An aspartate on a helix of the DUF7344 domain-containing protein from Salinigranum marks the site studied here. The starting design, a 63-residue minibinder with an opening loop and two helices, meets this aspartate with its loop and the end of its second helix.

Target sequence: MSSHSATVDAQLPTTETGLTADELFGVITTARRRNVLSVLSRHEGSVTLASLASTLEAGDSGQWSTPSVTLHHLVLPELERTNLVNRDGDAVVLTDGGESVAAWLDAVEAS

Starting binder: MSSFLAGFTESEVSELFEAELQEIREKMARTPPGSPKAYKYEQQYRLVLDIKALAIRYLRARQ

Backbone model:
């Protein structure tokens, strides 16, 4: 039986995102960023900041105290700077790069 | 764009992930076994272990 660790079989989406491995690991070390990418990957199109905050709090209220503030000031800025998420007013949407990272996280979890 | 890992040692990265793993263990201890939330925490724990292993392997290869 072929048993491969996630580190051997996982392909970091450096080409799809234009980010280095160092940048990608830097972004995904934070649970809140991973959770945002995951929630957004399950929505068609954009979601409002308020809807995103409500969804995250419902999933893990202990991790998401004051979720609108945390999203706006701490979590979304880095995801925007790395072009994994776009904001348009109240709307938050996953970019193609963000979709690639979310897919990679799913692959790591499944292997 | 600046990277979070560019200035971190292997020890610092390991401690960062261990702190997250400890938080998950504490949440699991407060969660009824076999509940949907306990299952979510178990999945999060496995994901974090795998990400930690990938990050450490990357840092060692960068050396």

All structures and binding outcomes here come from computation, and none from experiment. Each round applies mutations to the incumbent, the best binder so far, and they carry forward only if the result ranks better.

Q: Round 1 makes Met1→Tyr, Phe17→Asn and Leu47→Trp. Met1 in the loop grazes target Arg81, Phe17 in the first helix rests on target Thr29, and Leu47 in the second lies against target Val108 and Glu109. What happens?

A: The design ranks worse, and no reliable bound structure emerges. Lost packing at position 17 or crowding at 47 could be responsible.

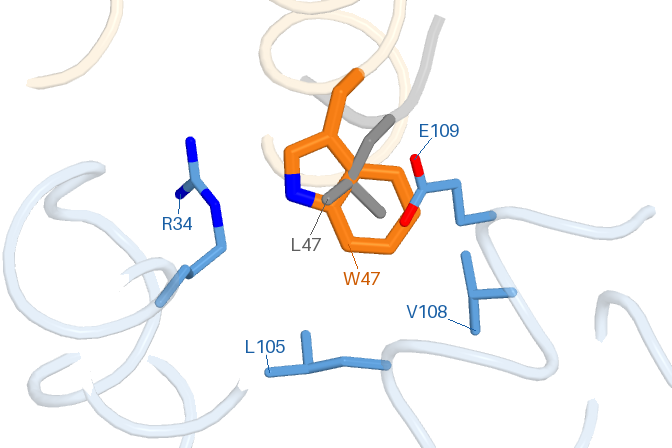
Leu47→Trp, with the old side chain gray, the new one orange, and target Arg34, Leu105, Val108 and Glu109 blue. Throughout, dashed lines are the polar contacts of just the one model drawn; the text follows the consensus of the predictions, so the two can differ.

Q: Loop residue Phe4 sits against target Gly26, while Val48 in the second helix just reaches target Arg34. How do Phe4→Tyr and Val48→Asp fare?

A: Predicted affinity is lower. The binder cannot be placed with confidence, so there are no contacts to explain why, although both mutations add polar groups that may be costly to bury.

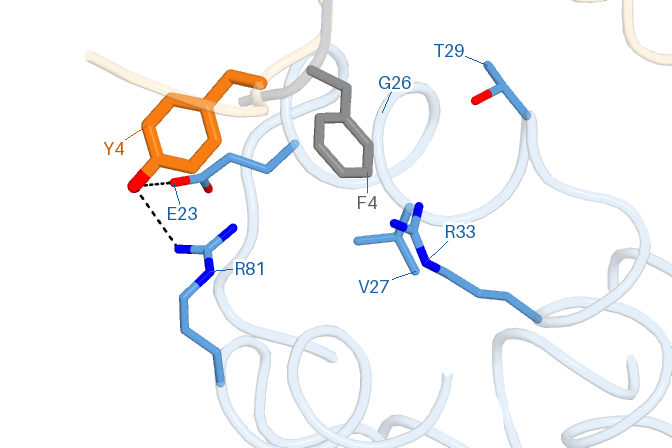
Phe4→Tyr with target Glu23, Gly26 and Thr29.

Q: Round 3 tries Leu5→Met, where the loop meets target Asp22 and Phe25, and Leu47→Ile, against target Val108 and Glu109. What is the effect?

A: The pair is predicted to weaken binding and leaves the binder's placement uncertain. Both side chains remain hydrophobic, which suggests that shape matters at one or both positions.

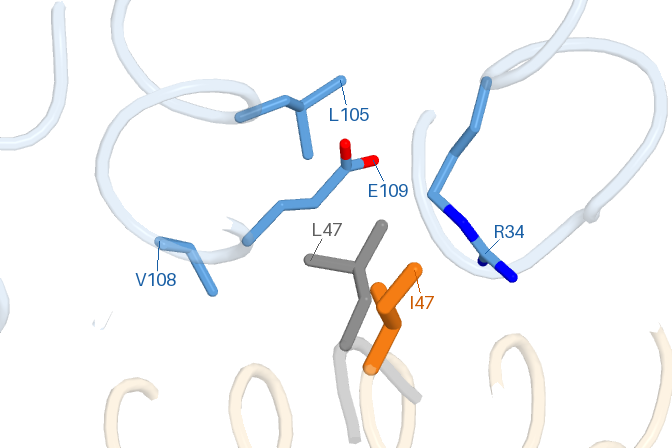
Leu47→Ile with target Leu105, Val108 and Glu109.

Q: In the second helix, Ile51 leans on target Arg34, and Leu54 on target Phe25, Trp104 and Val108. What follows from Ile51→Trp and Leu54→Val?

A: This variant ranks worse, with no dependable model of the complex. Tryptophan may be too bulky, or valine too short to fill the hydrophobic patch.

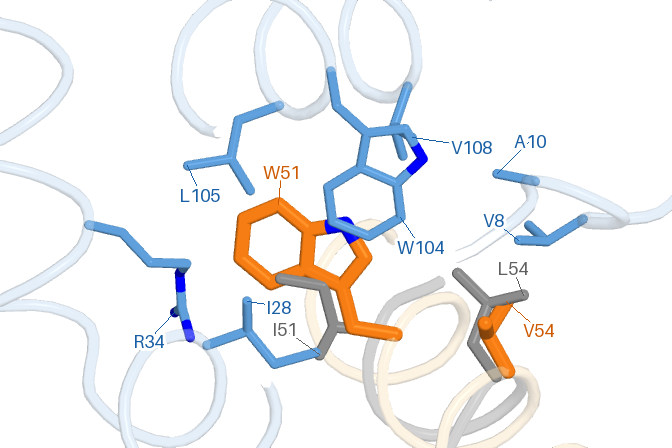
Ile51→Trp and Leu54→Val with target Ile28, Arg34, Trp104 and Val108.

Q: Ser3 in the loop hydrogen bonds to target Asp22, and Asp50 in the second helix touches target Val108. What do Ser3→Gly and Asp50→Lys do?

A: They are predicted to strengthen binding, and both enter the incumbent. Gly3 only brushes target Asp22 and Glu23. Lys50 keeps the Val108 contact and hydrogen bonds to the backbone of target Glu109 and Ser111. A long, positive side chain probably suits this acidic end of the target, though the glycine may contribute.

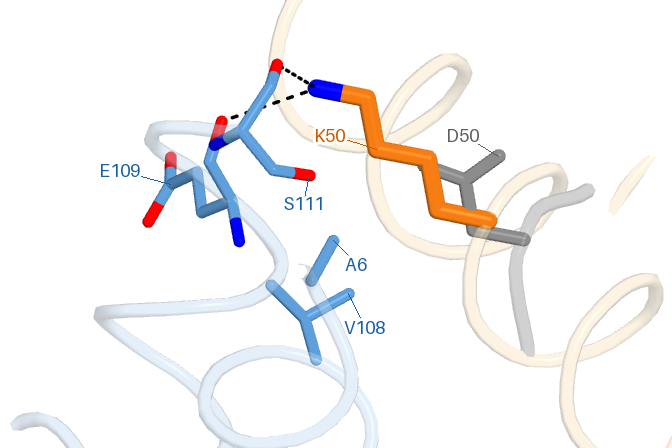
Asp50→Lys with target Val108, Glu109 and Ser111.

Q: Round 6 pairs Gly3→His, at the fringe of target Asp22 and Glu23, with Ile51→Met, against target Arg34. How does it compare?

A: It ranks worse. His3 finds no stable partner, Met51 touches target Ile28 and Arg34, and binder Lys27 loses its salt bridge to target Asp60. That loss may outweigh the added packing.

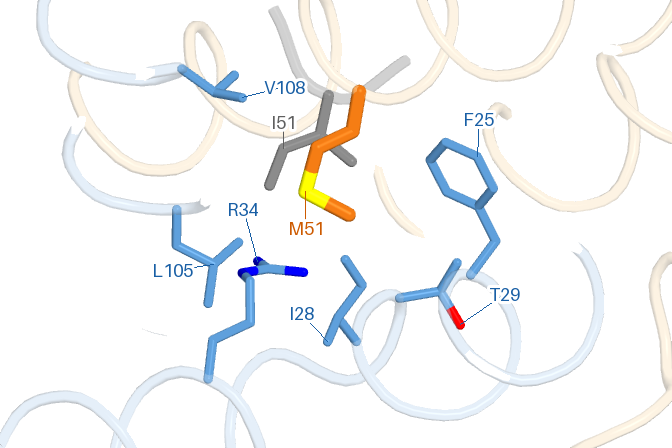
Ile51→Met with target Ile28, Arg34 and Leu105.

Q: Glu20 in the first helix touches target Ala31 and forms a salt bridge with target Arg34, which Ile51 also contacts. What comes of Glu20→Asp and Ile51→Phe?

A: Predicted affinity is far lower, and no trustworthy bound arrangement remains. A shorter acid and a large, rigid ring may together disrupt the fit around target Arg34.

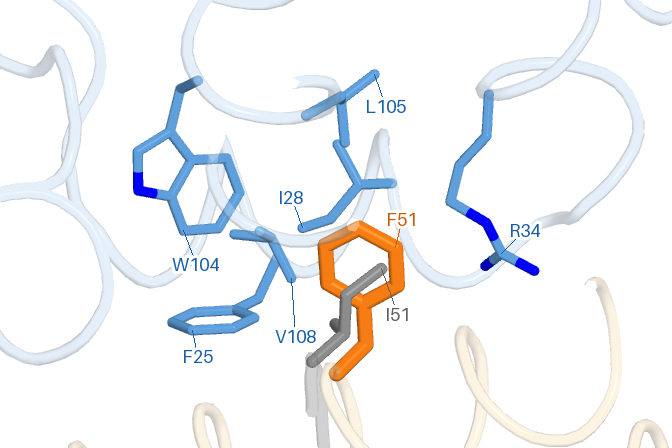
Ile51→Phe with target Ile28, Arg34, Trp104 and Leu105.

Q: Round 8 combines Ser2→Gly, Gly3→Glu, Arg57→Tyr and Arg62→Tyr. Ser2 and Arg57 have no lasting target contact, Gly3 skims target Asp22 and Glu23, and Arg62, ending the second helix, skims that same aspartate. What results?

A: The ranking is about the same, so the incumbent stays. Glu3 grazes target Asp22, Tyr62 grazes target Ala21, and the other two remain unengaged. Binder Tyr58 gains contact with target Leu12, but the mutated positions seem peripheral.

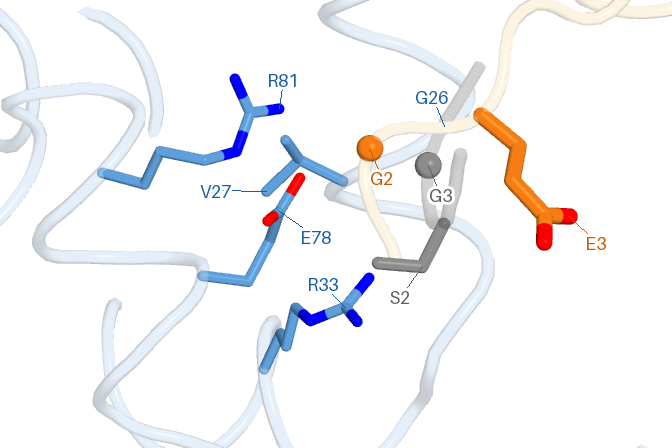
Gly3→Glu and Ser2→Gly with target Gly26, Arg33 and Arg81.

Q: Leu47 lies against target Val108 and Glu109, and Arg62 lightly touches target Asp22. How do Leu47→Val and Arg62→Ile perform?

A: Predicted affinity hardly moves, and neither is kept. Val47 retains only target Glu109, Ile62 has no steady partner, and binder Leu54 loses target Val108. The interface apparently tolerates some thinning here.

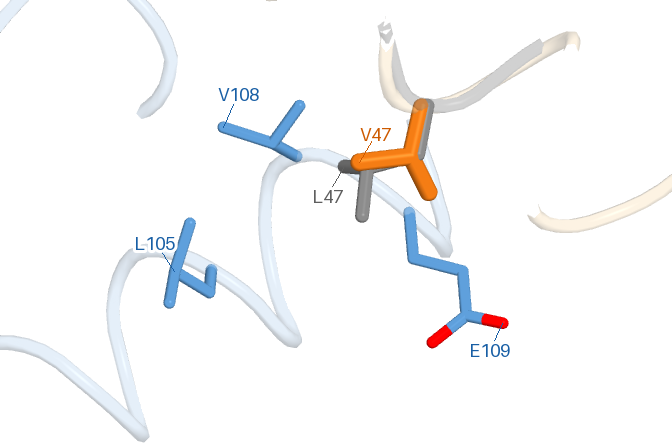
Leu47→Val with target Leu105, Val108 and Glu109.

Q: Round 10 joins Glu20→Asp with Leu54→Val. Glu20 contacts target Ala31 and Arg34, while Leu54 spans target Phe25, Trp104 and Val108. What is predicted?

A: These mutations are predicted to weaken binding. Asp20 keeps the salt bridge to target Arg34 but loses Ala31, and Val54 keeps both target aromatics but loses Val108. Each side chain is a carbon shorter, so reduced reach is a plausible cause.

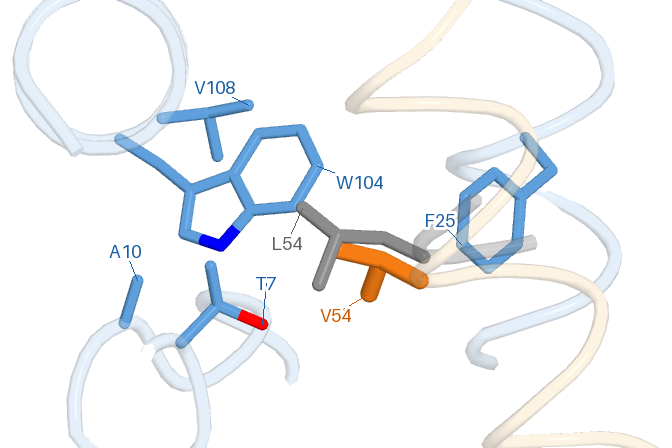
Leu54→Val with target Phe25, Trp104 and Val108.

Q: Loop residue Phe8 makes no persistent target contact, and Ile51 rests on target Arg34. What about Phe8→Arg with Ile51→Leu?

A: The design ranks better and becomes the incumbent. Arg8 stays out of contact, while Leu51 reaches target Ile28, Arg34, Trp104 and Leu105. Binder Phe4 gains target Phe25, and binder Leu54 trades target Trp104 for Val8. Leucine branches farther from the backbone than isoleucine and may fit this hydrophobic pocket better, although its effect is not separated from that of Arg8.

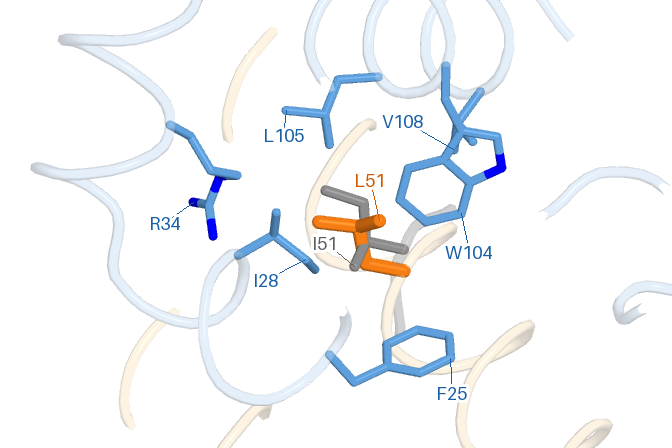
Ile51→Leu with target Ile28, Arg34, Trp104 and Leu105.

Q: Round 12 makes Phe4→Ala, Tyr41→Arg, Lys50→Arg and Leu54→Phe. Phe4 contacts target Asp22, Phe25, Gly26 and Thr29, and Tyr41 in the second helix hydrogen bonds to target Asp60. Lys50 holds the target's C-terminal end, and Leu54 touches target Val8, Phe25 and Val108. Where does it land?

A: Predicted affinity is lower. Arg41 forms a salt bridge with target Asp60 and Arg50 still bonds to the target backbone, but Ala4 makes only faint contact. Phe54 lies on target Val8, Ala10 and Trp104, and binder Leu51 loses target Ile28. Reduced packing around target Phe25 is a likely cost.

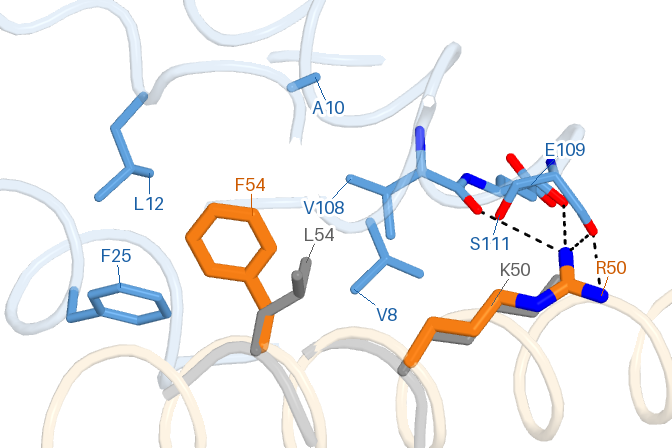
Leu54→Phe and Lys50→Arg with target Val8, Ala10, Phe25, Val108 and Ser111.

Q: The backbone of Ala6 bonds to target Asp22, Glu20 pairs with target Arg34, and Lys37 in the second helix grazes target Ser61. What do Ala6→Lys, Glu20→Gln and Lys37→Asn bring?

A: The design ranks roughly level and is set aside. Lys6 preserves the backbone bond, Asn37 has no stable contact, and Gln20 hydrogen bonds to target Arg34 and the backbone of target Thr29. Neutral hydrogen bonds may be able to replace the salt bridge.

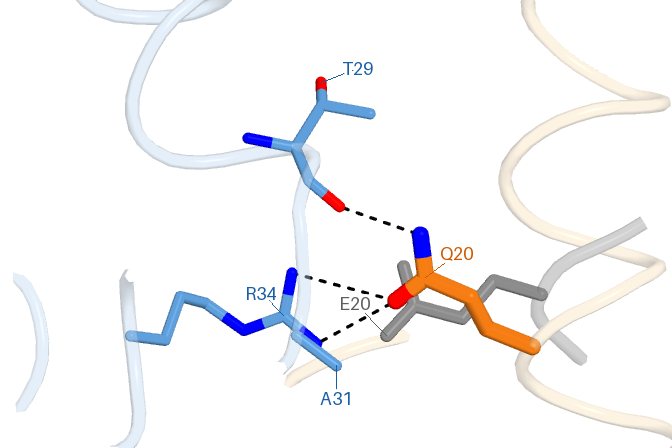
Glu20→Gln with target Thr29, Ala31 and Arg34.

Q: Round 14 alters the second helix with Tyr41→His, Gln43→Arg, Val48→Leu and Leu54→Phe. Tyr41 bonds to target Asp60, Gln43 and Val48 brush target Glu109 and Arg34 respectively, and Leu54 meets target Val8, Phe25 and Val108. How does it rank?

A: It ranks about even with the incumbent, which stands. Arg43 forms a salt bridge with target Glu109 but sits near the like charge of target Arg42. Phe54 covers target Ala10, Leu12, Phe25 and Trp104, while His41 and Leu48 scarcely engage. Among other shifts, target Arg34 gains a hydrogen bond with binder Gln44 and loses its salt bridge to binder Glu20. Gains and losses seem to cancel.

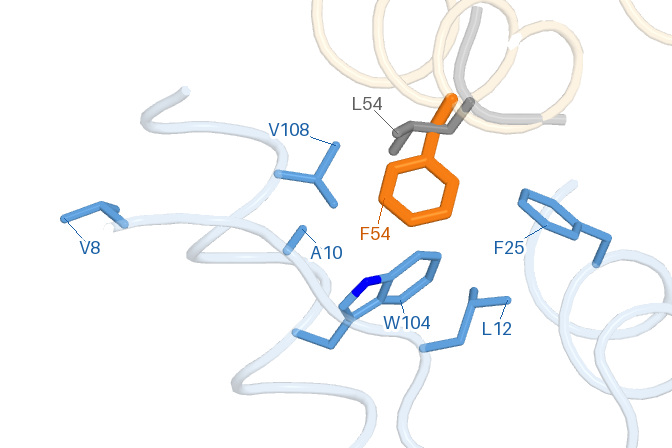
Leu54→Phe with target Ala10, Leu12, Phe25 and Trp104.

Q: Lys27 in the first helix forms a salt bridge with target Asp60. In the second, Lys40 skims target Gly59, and Tyr58 rests on target Val8, Leu12 and Ala21. What follows Lys27→Asn, Lys40→Tyr and Tyr58→Glu?

A: Predicted affinity is higher, and all three carry forward. Asn27 gives up the salt bridge and Glu58 keeps only target Ala21, but Tyr40 lies against target Asp60 and Ser61 and hydrogen bonds to target Gln63. Binder Tyr41 gains a bond to the backbone of target Ser61, and binder Gln44 one to target Arg34. A closer hold on this target loop may more than repay the losses.

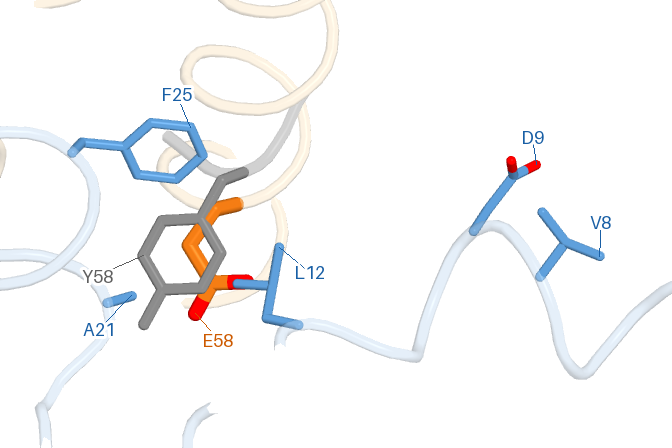
Tyr58→Glu with target Val8, Leu12 and Ala21.

Q: Round 16 tries Phe4→Trp, Lys37→Arg, Lys50→Glu and Leu54→Ala. Phe4 covers target Asp22, Phe25, Gly26 and Thr29, and Lys37 brushes target Asp60 and Gly62. Lys50 bonds to the backbone of target Glu109 and Ser111, and Leu54 touches target Phe25 and Val108. What is the outcome?

A: The set is predicted to weaken binding. Trp4 keeps most contacts and Arg37 bonds to the backbone of target Asp60, but Glu50 loses the hydrogen bonds, Ala54 hardly reaches the target, and binder Leu51 loses target Ile28 and Leu105. Charge repulsion and an underfilled hydrophobic patch are plausible causes.

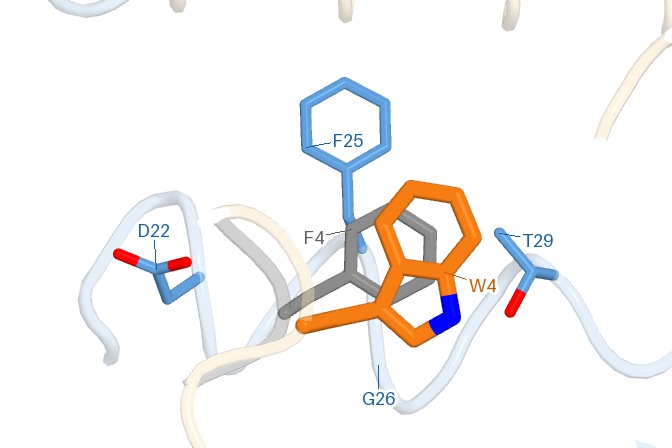
Phe4→Trp with target Asp22, Phe25, Gly26 and Thr29.

Q: Ala6 bonds through its backbone to target Asp22, while Met1 and the first helix's Ser14 and Arg30 have no lasting target contact. How do Met1→Pro, Ala6→Thr, Ser14→Ala and Arg30→Ser fare?

A: The design ranks better, and all four are kept. Thr6 retains the backbone bond and adds a side-chain hydrogen bond to target Asp22, while the other three remain unengaged. Binder Leu5 shifts its packing from target Asp22 to Phe25, and binder Glu58 gains target Leu12. The new hydroxyl is a likely contributor, though the other mutations may act through the binder's fold.

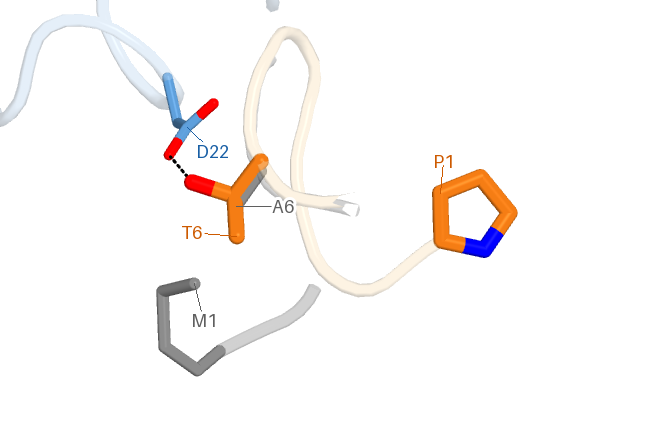
Ala6→Thr and Met1→Pro with target Asp22.

That last incumbent is the best design overall, ranking far better than the start and having a confidently predicted interface.

Final binder: PSGFLTGRTESEVAELFEAELQEIRENMASTPPGSPKAYYYEQQYRLVLKLKALAIRELRARQ

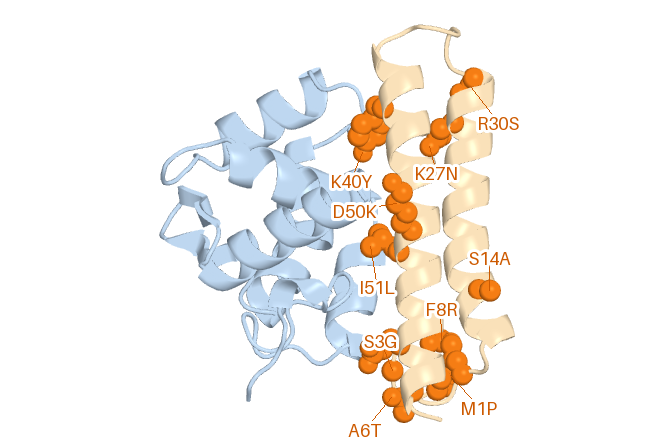
The final complex, with the target pale blue, the binder pale orange and the side chains that differ from the start as orange spheres.

Because no mutation is tested alone, the preferences at each position are inferences. The predictions favor a binder loop that offers backbone hydrogen bonds to target Asp22 from positions 4 to 6, with a threonine hydroxyl at 6 and with Phe4 and Leu5 covering target Phe25. In the second helix they favor leucines at 47, 51 and 54 against the hydrophobic surface of target Phe25, Ile28, Trp104, Leu105 and Val108. Around that core, they favor lysine at 50 for the target's C-terminal backbone, tyrosines at 40 and 41 for the loop around target Ser61, and glutamate or glutamine at 20, along with Gln44, for target Arg34.

The predictions argue against aromatic rings or methionine at binder position 51, side chains smaller than leucine at 54, an acid at 50, aspartate at 20 and replacement of Phe4, each of which appears only in designs that rank worse than the version compared with them.